Substitutions in a minibinder against phosphoglycolate phosphatase

The starting design was a four-helix, 79-residue minibinder that lay across helices and adjoining loops of phosphoglycolate phosphatase from Gammaproteobacteria. All structures and binding effects were computed, not measured, and may be mistaken.

Target sequence: MKGDIGMHPLLDGIRLVAFDLDGTLVDSVPDLAAAVDDALGDLEMPAPGERKVRDWVGNGSMVLIERALRDTQGRDADPELCRQAHDRFLVHYAQRPCSATRLYPGVREALDALRGTGRILVLVTNKPEAFIAPILEHFELGGHFSLCLGGDSLVRRKPDPLPLTHAAERFAVPPSSCLMVGDSRHDIAAGRAAGFRTLAVPYGYNHGEPVAASGPDGVVESLKELV

Starting binder sequence: MTLVELAIEALEKALREGTPETRKMLKLALMAVNVGGSEETRERARVLIEVVKNGEDLRAVERELEELLEEIDRERRAQ

Predicted complex (target, then binder):
């Protein structure tokens, strides 16, 4: 590929790069935690706070809420309470999805450079689809991704390979020419199951465990190392 | 109050009052209520959210908004 001088060896032969959002491109925990704290506060429950919420992010908003309720109650919450808390969370998060959310260092530079090589960039997140566009617009990244999939976009989500195999099929790219970039074991599991090459960043959210233990094909400390 | 009931209330206020604030509240309610919906209802919601966001005449799409909320309500009750 023209312009590949100095690029990371894991990009050799890669035509499509799939990125996770939360914990990979953006540090979204402050806004997610504020919305969780407010949702539980509406139900007169203790606020978990950002430190705890950081360990719960990555499996979709319902799972985030289930974990928060389990933490405060010491047991699994019944389905109706989960639905109530999740509804409150969605209202609060919709109001301020980007108030404290920031790009990680090097992300914009990496995305600009990869886009400049003619590679197809896609976003694959377990975050609800409805919140993707406002976040990308806030960071002026709406034009970088050829496809964006949220946790409710398809019938299955990460760690299931479907969102990745769907993206590869959409652009007629063989999985062996695709890379999954993420911060959690769910990203690595989805990528491996889809036949993608896998790259992890250690700075995101992996439930208190080092993501390198999931056996990615490579690890970079910043996405700028790719370019 | 359920998310669908909230969204219906927000729609009624936006149609009645037509202020930037009531339109903003309607947009936020539509974003929240369509989470987890079918592909069809999420696509319809995305189109209608853009109409609400751009200041277009809500009365021209009032029926579409009502039908969307009815379908979302039906989907959520089936879960």

On the binder's second helix, L28 rested on target A94 and Q95, M31 on target F131, and A32 on target L90. In the following loop, V35 met target L90 and P128, and G36 met target D152. Binder L3 lay against target D87, while binder R42, K53 and R76 formed salt bridges with target E129, E137 and D87, respectively. Each design was made from and compared with the best binder so far, called the parent.

The first design substituted L to Y at position 3, the first-helix residue against target D87. It was predicted to underperform the parent by a wide margin. It could not be placed reliably on the target, possibly because the ring was too bulky.

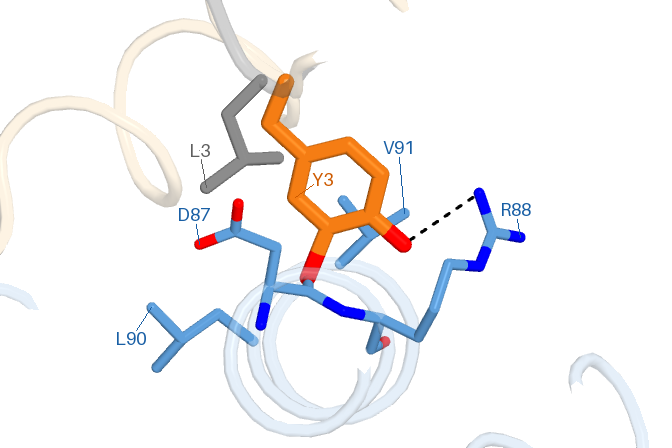
L to Y at position 3, with the old side chain gray, the new one orange, and target D87, R88, L90 and V91 blue. These views use one predicted model apiece and draw its polar contacts as dashes; a bond that most other predictions lack is treated as absent in the text.

One turn along, L to R at position 6 replaced a leucine that grazed target V91. The predicted hold became far looser, and no dependable binding geometry emerged. Repulsion from nearby target R88 was a plausible cause.

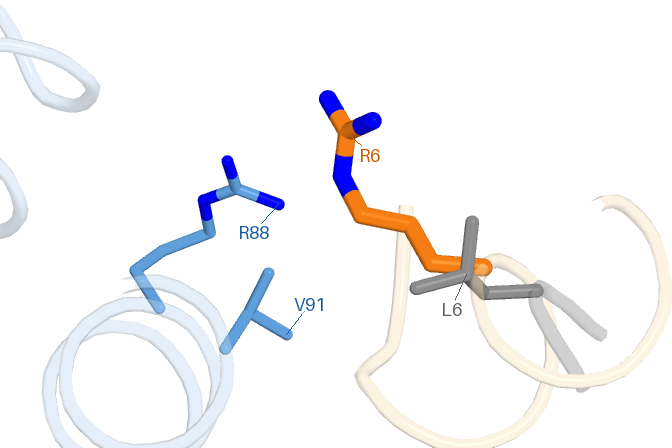
L to R at position 6, with target R88 and V91.

L to E at position 3 changed the leucine on target D87 to an acid. This form was expected to grip far less tightly. Its placement was uncertain, but a carboxylate would probably repel that aspartate.

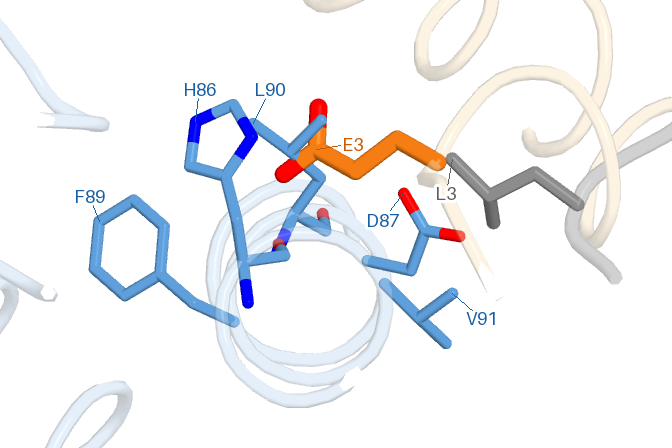
L to E at position 3, overlaid on the parent's pose, with target D87, L90 and V91.

N to Y at position 34 altered a second-helix residue that brushed target A130 and D152. Against the parent, the prediction was worse. The tyrosine lay on target E129 and A130 and hydrogen-bonded to E129, and the first helix gained contacts. However, binder R42 lost its salt bridge, G36 its hydrogen bond and L28 its contact with target Q95, which probably outweighed the gains.

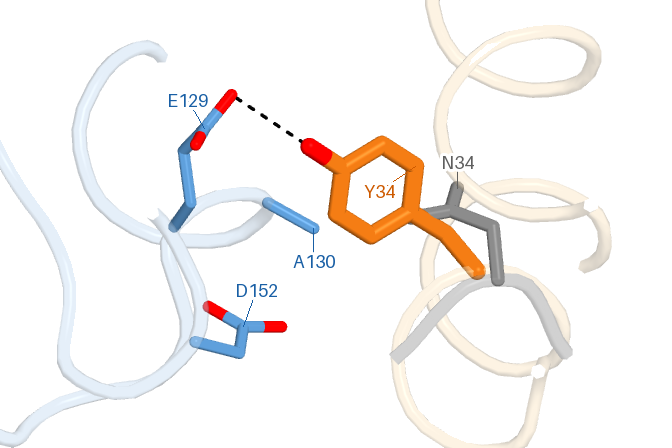
N to Y at position 34, with target E129, A130 and D152.

A to I at position 32, against target L90, was paired with Q to H at position 79, which had no stable target contact. This binder fell far below the parent in the prediction and had no reliable placement. Crowding by isoleucine seemed likely, although the substitutions were not separated.

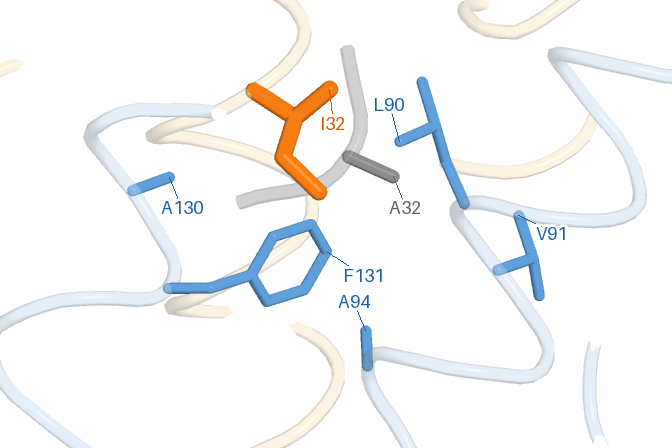
A to I at position 32, with target L90, V91, A94 and F131.

V to L at position 35 lengthened the loop residue on target L90 and P128. It left the modelled hold far looser. The binder's position became uncertain, suggesting that leucine did not fit the space valine had filled.

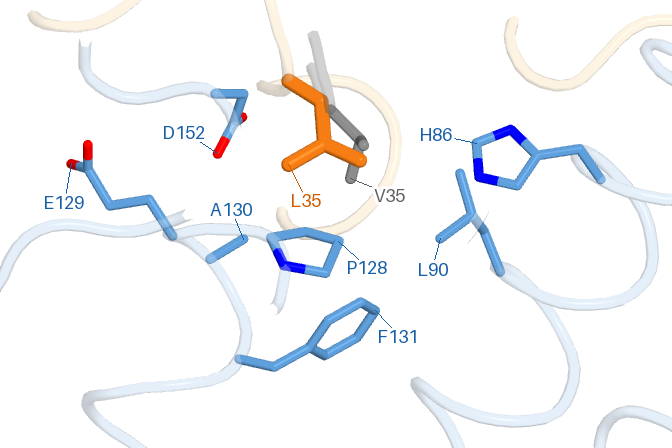
V to L at position 35, with target L90, P128 and F131.

R to N at position 42 removed the third-helix arginine that paired with target E129 and hydrogen-bonded to the backbone of target D152 and S153. The asparagine form had a far weaker predicted grip and no trustworthy pose. A short, neutral side chain presumably could not span those partners.

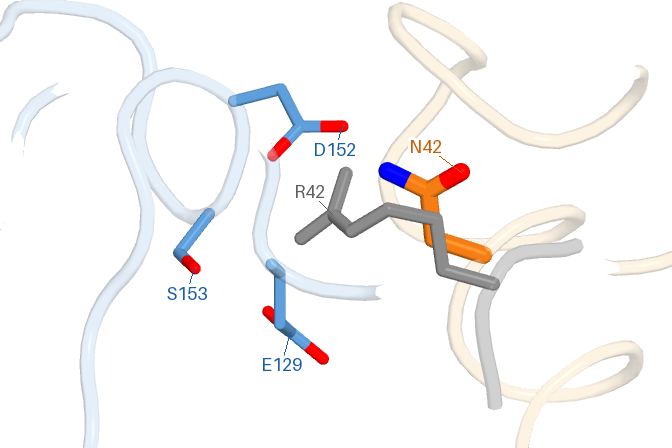
R to N at position 42, with target E129, D152 and S153.

L to A at position 28 shortened the residue on target A94 and Q95. The computed result was far better, and this design became the parent. Alanine kept both contacts, and binder M31 now reached target A94 too. The smaller side chain probably let the helices seat more closely.

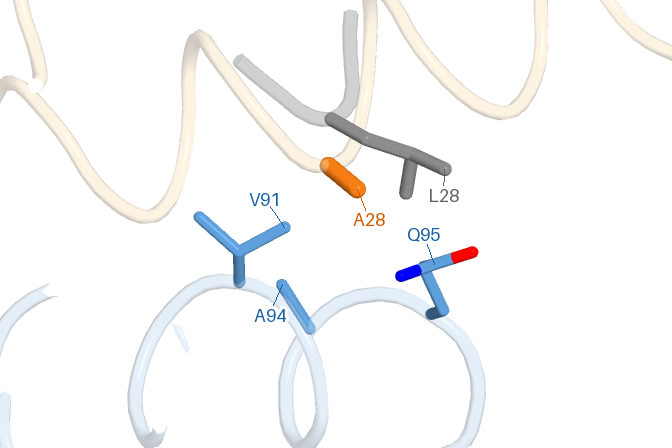
L to A at position 28, with target V91, A94 and Q95.

V to N at position 35, on target L90 and P128, came with R to H at position 76, a fourth-helix residue that only grazed target D87 in this parent. The binder was predicted to underperform badly. Asparagine made only glancing contacts and histidine no lasting ones; binder N34 gained packing on target A130, while binder R42 lost its packing on target D152. Lost nonpolar contact may have contributed, but neither substitution was isolated.

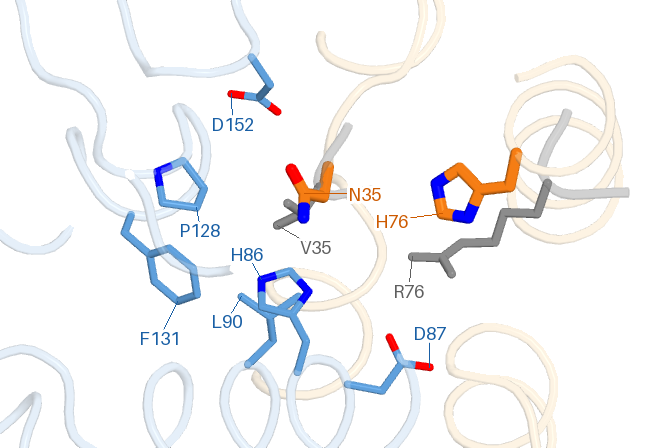
V to N at position 35 and R to H at position 76, with target D87, L90 and P128.

L to E at position 6 replaced a leucine that now brushed target R88. The predicted hold stayed about the same, and the parent was retained. Glutamate formed a salt bridge with that arginine, perhaps only repaying the cost of shedding water.

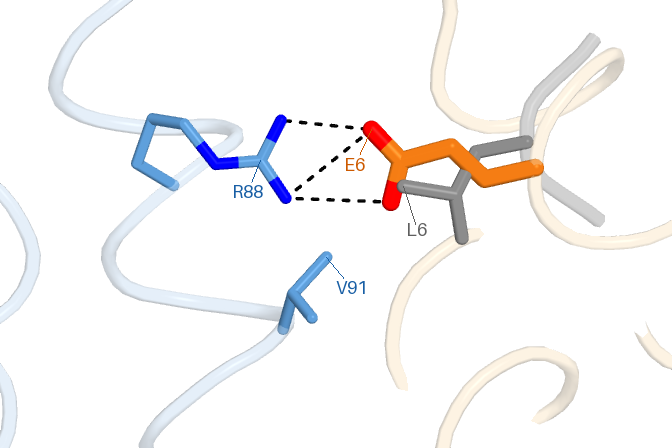
L to E at position 6, with target R88 and V91.

M to F at position 31, on target A94, A130 and F131, was combined with A to K at position 32, on target L90 and V91. This form was expected to grip far less tightly and could not be positioned with confidence. Either the rigid ring or the long, charged lysine could have disrupted this nonpolar patch.

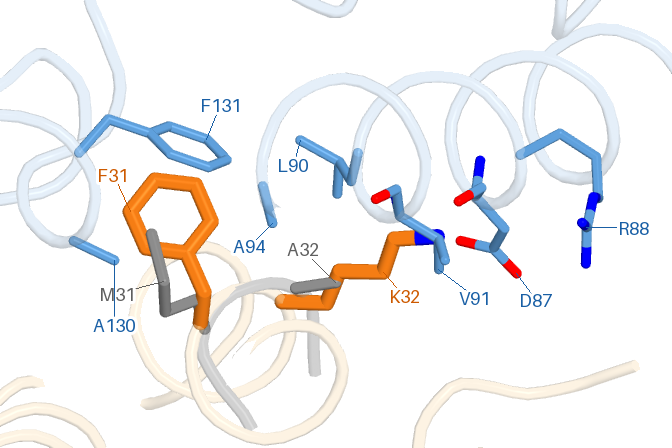
M to F at position 31 and A to K at position 32, overlaid on the parent's pose, with target L90, V91, A94 and F131.

V to S at position 35 put a small polar residue in place of the valine on target L90 and P128. Relative to the parent, the prediction was far worse. Serine reached the leucine but no longer the proline. With the other variants here, this suggested a need for both valine's size and its nonpolar surface.

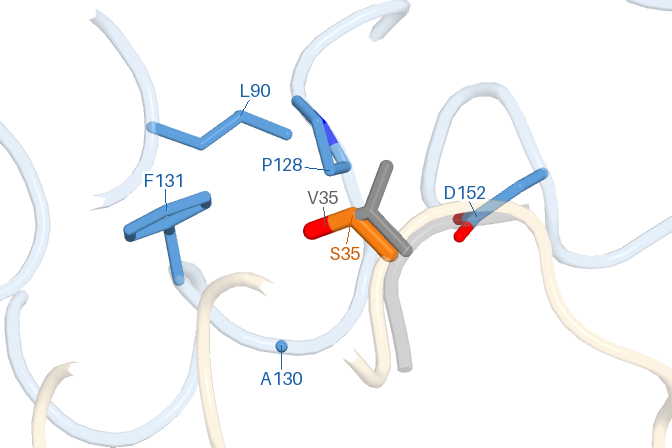
V to S at position 35, with target L90, P128 and F131.

G to K at position 36 replaced the loop glycine whose backbone hydrogen-bonded to target D152. The binder bearing it was predicted to underperform the parent. Lysine instead hydrogen-bonded to target H86 and paired with target D87. Binder R42 lost its bonds to target E129 and S153, and binder R76 approached the like-charged target R83, so the new contacts may have pulled the binder askew.

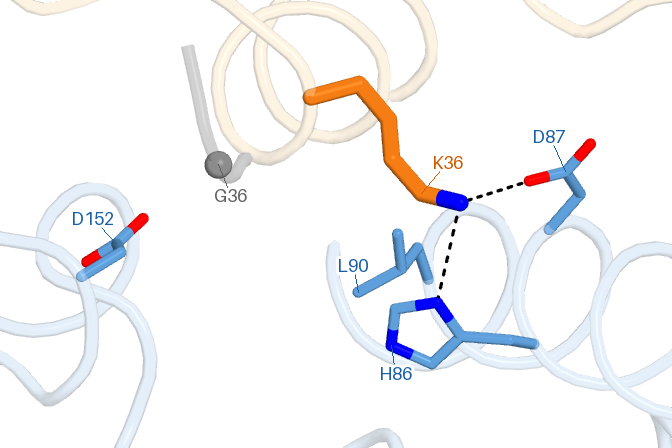
G to K at position 36, with target H86, D87 and D152.

K to A at position 27 trimmed a second-helix residue with no persistent target contact. The modelled hold loosened. Alanine made no lasting contact either, but binder M31 lost its packing on target F131. The contacts did not explain this indirect effect.

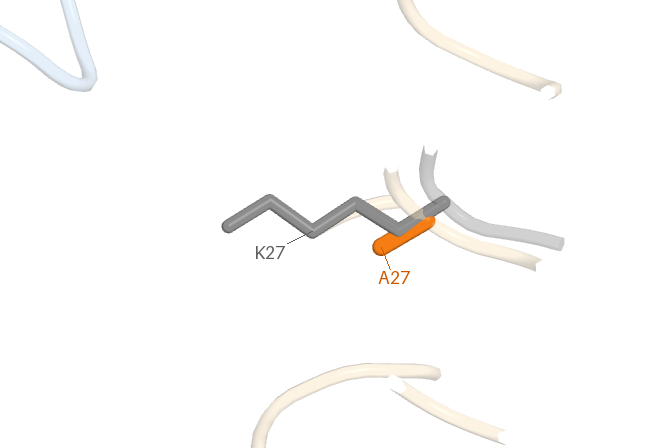
K to A at position 27, with no target residue near enough to draw.

K to E at position 53 reversed the charge of the third-helix residue paired with target E137. This form was predicted to grip about as tightly and was not carried forward. Two acids now sat close together, but binder E50 no longer lay near target E137, and binder L6 settled on target V91, possibly offsetting the lost salt bridge.

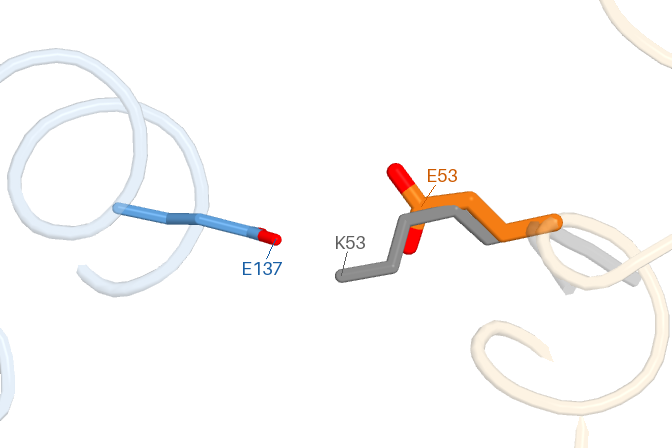
K to E at position 53, with target E137.

A to Y at position 29 and E to Y at position 66 changed second- and fourth-helix residues that lacked stable target contacts. The computed result was better, and this design became the parent. Binder Y29 lay on target V91, whereas binder Y66 did not engage the target. Covering the valine was a plausible benefit, but neither substitution was tested alone.

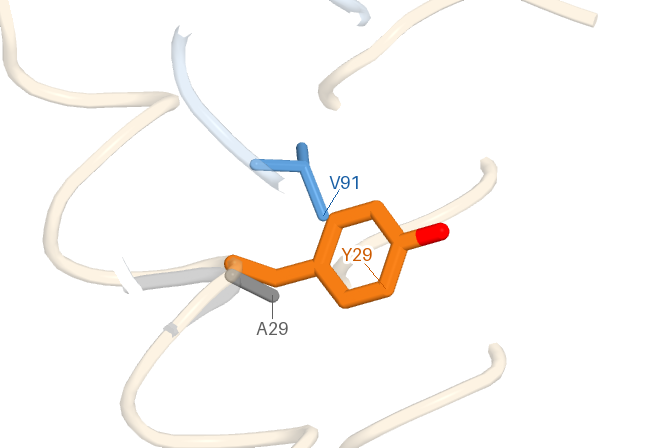
A to Y at position 29, with target V91.

L to K at position 3, on target D87, accompanied R to H at position 42, which linked target E129, D152 and S153. The binder was predicted to fall far short of the parent. Lysine stayed on target D87 and added a backbone hydrogen bond, but histidine only skimmed target D152. Binder M31 traded target A130 for P134, and binder V35 gained target F131. Losing the arginine's bonds was a likely cause, though the lysine may have shared responsibility.

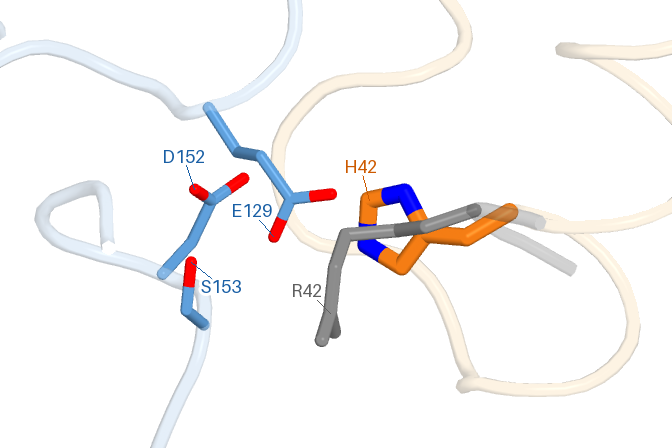
R to H at position 42, with target E129, D152 and S153.

The best design overall carried L to A at position 28, A to Y at position 29 and E to Y at position 66. It was predicted to bind far better than the starting design, with a confidently modelled interface.

Best binder sequence: MTLVELAIEALEKALREGTPETRKMLKAYLMAVNVGGSEETRERARVLIEVVKNGEDLRAVERELYELLEEIDRERRAQ

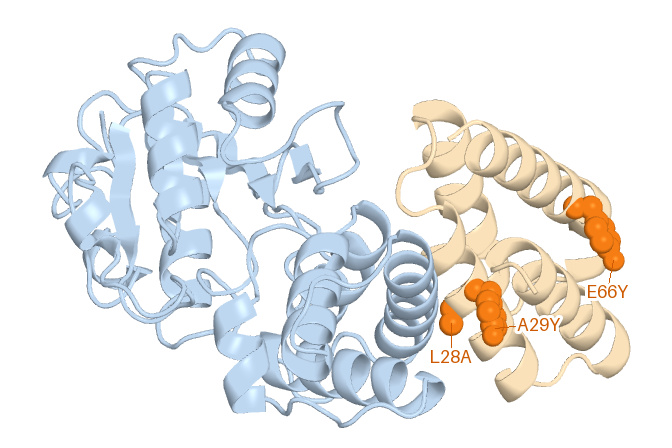
The whole final complex, with the target pale blue, the binder pale orange and side chains that differ from the start as orange spheres.

The predictions favored a closely fitting, nonpolar second helix and loop: a small alanine at binder position 28 against target A94 and Q95, methionine at 31 on target A94, A130 and F131, alanine at 32 on target L90 and V91, and valine at 35 on target L90 and P128. Tyrosine at 29, over target V91, was favored together with tyrosine at 66. They also favored keeping binder R42 as the polar anchor to target E129, D152 and S153, along with binder L3, K27 and G36, while positions 6 and 53 tolerated glutamate. They weighed against leucine at 28, larger or polar residues at 35, tyrosine or glutamate at 3, arginine at 6 and, on paired evidence only, added bulk at 31 and 32. New contacts at 34 or 36 were disfavored when they came at the expense of the arginine anchor.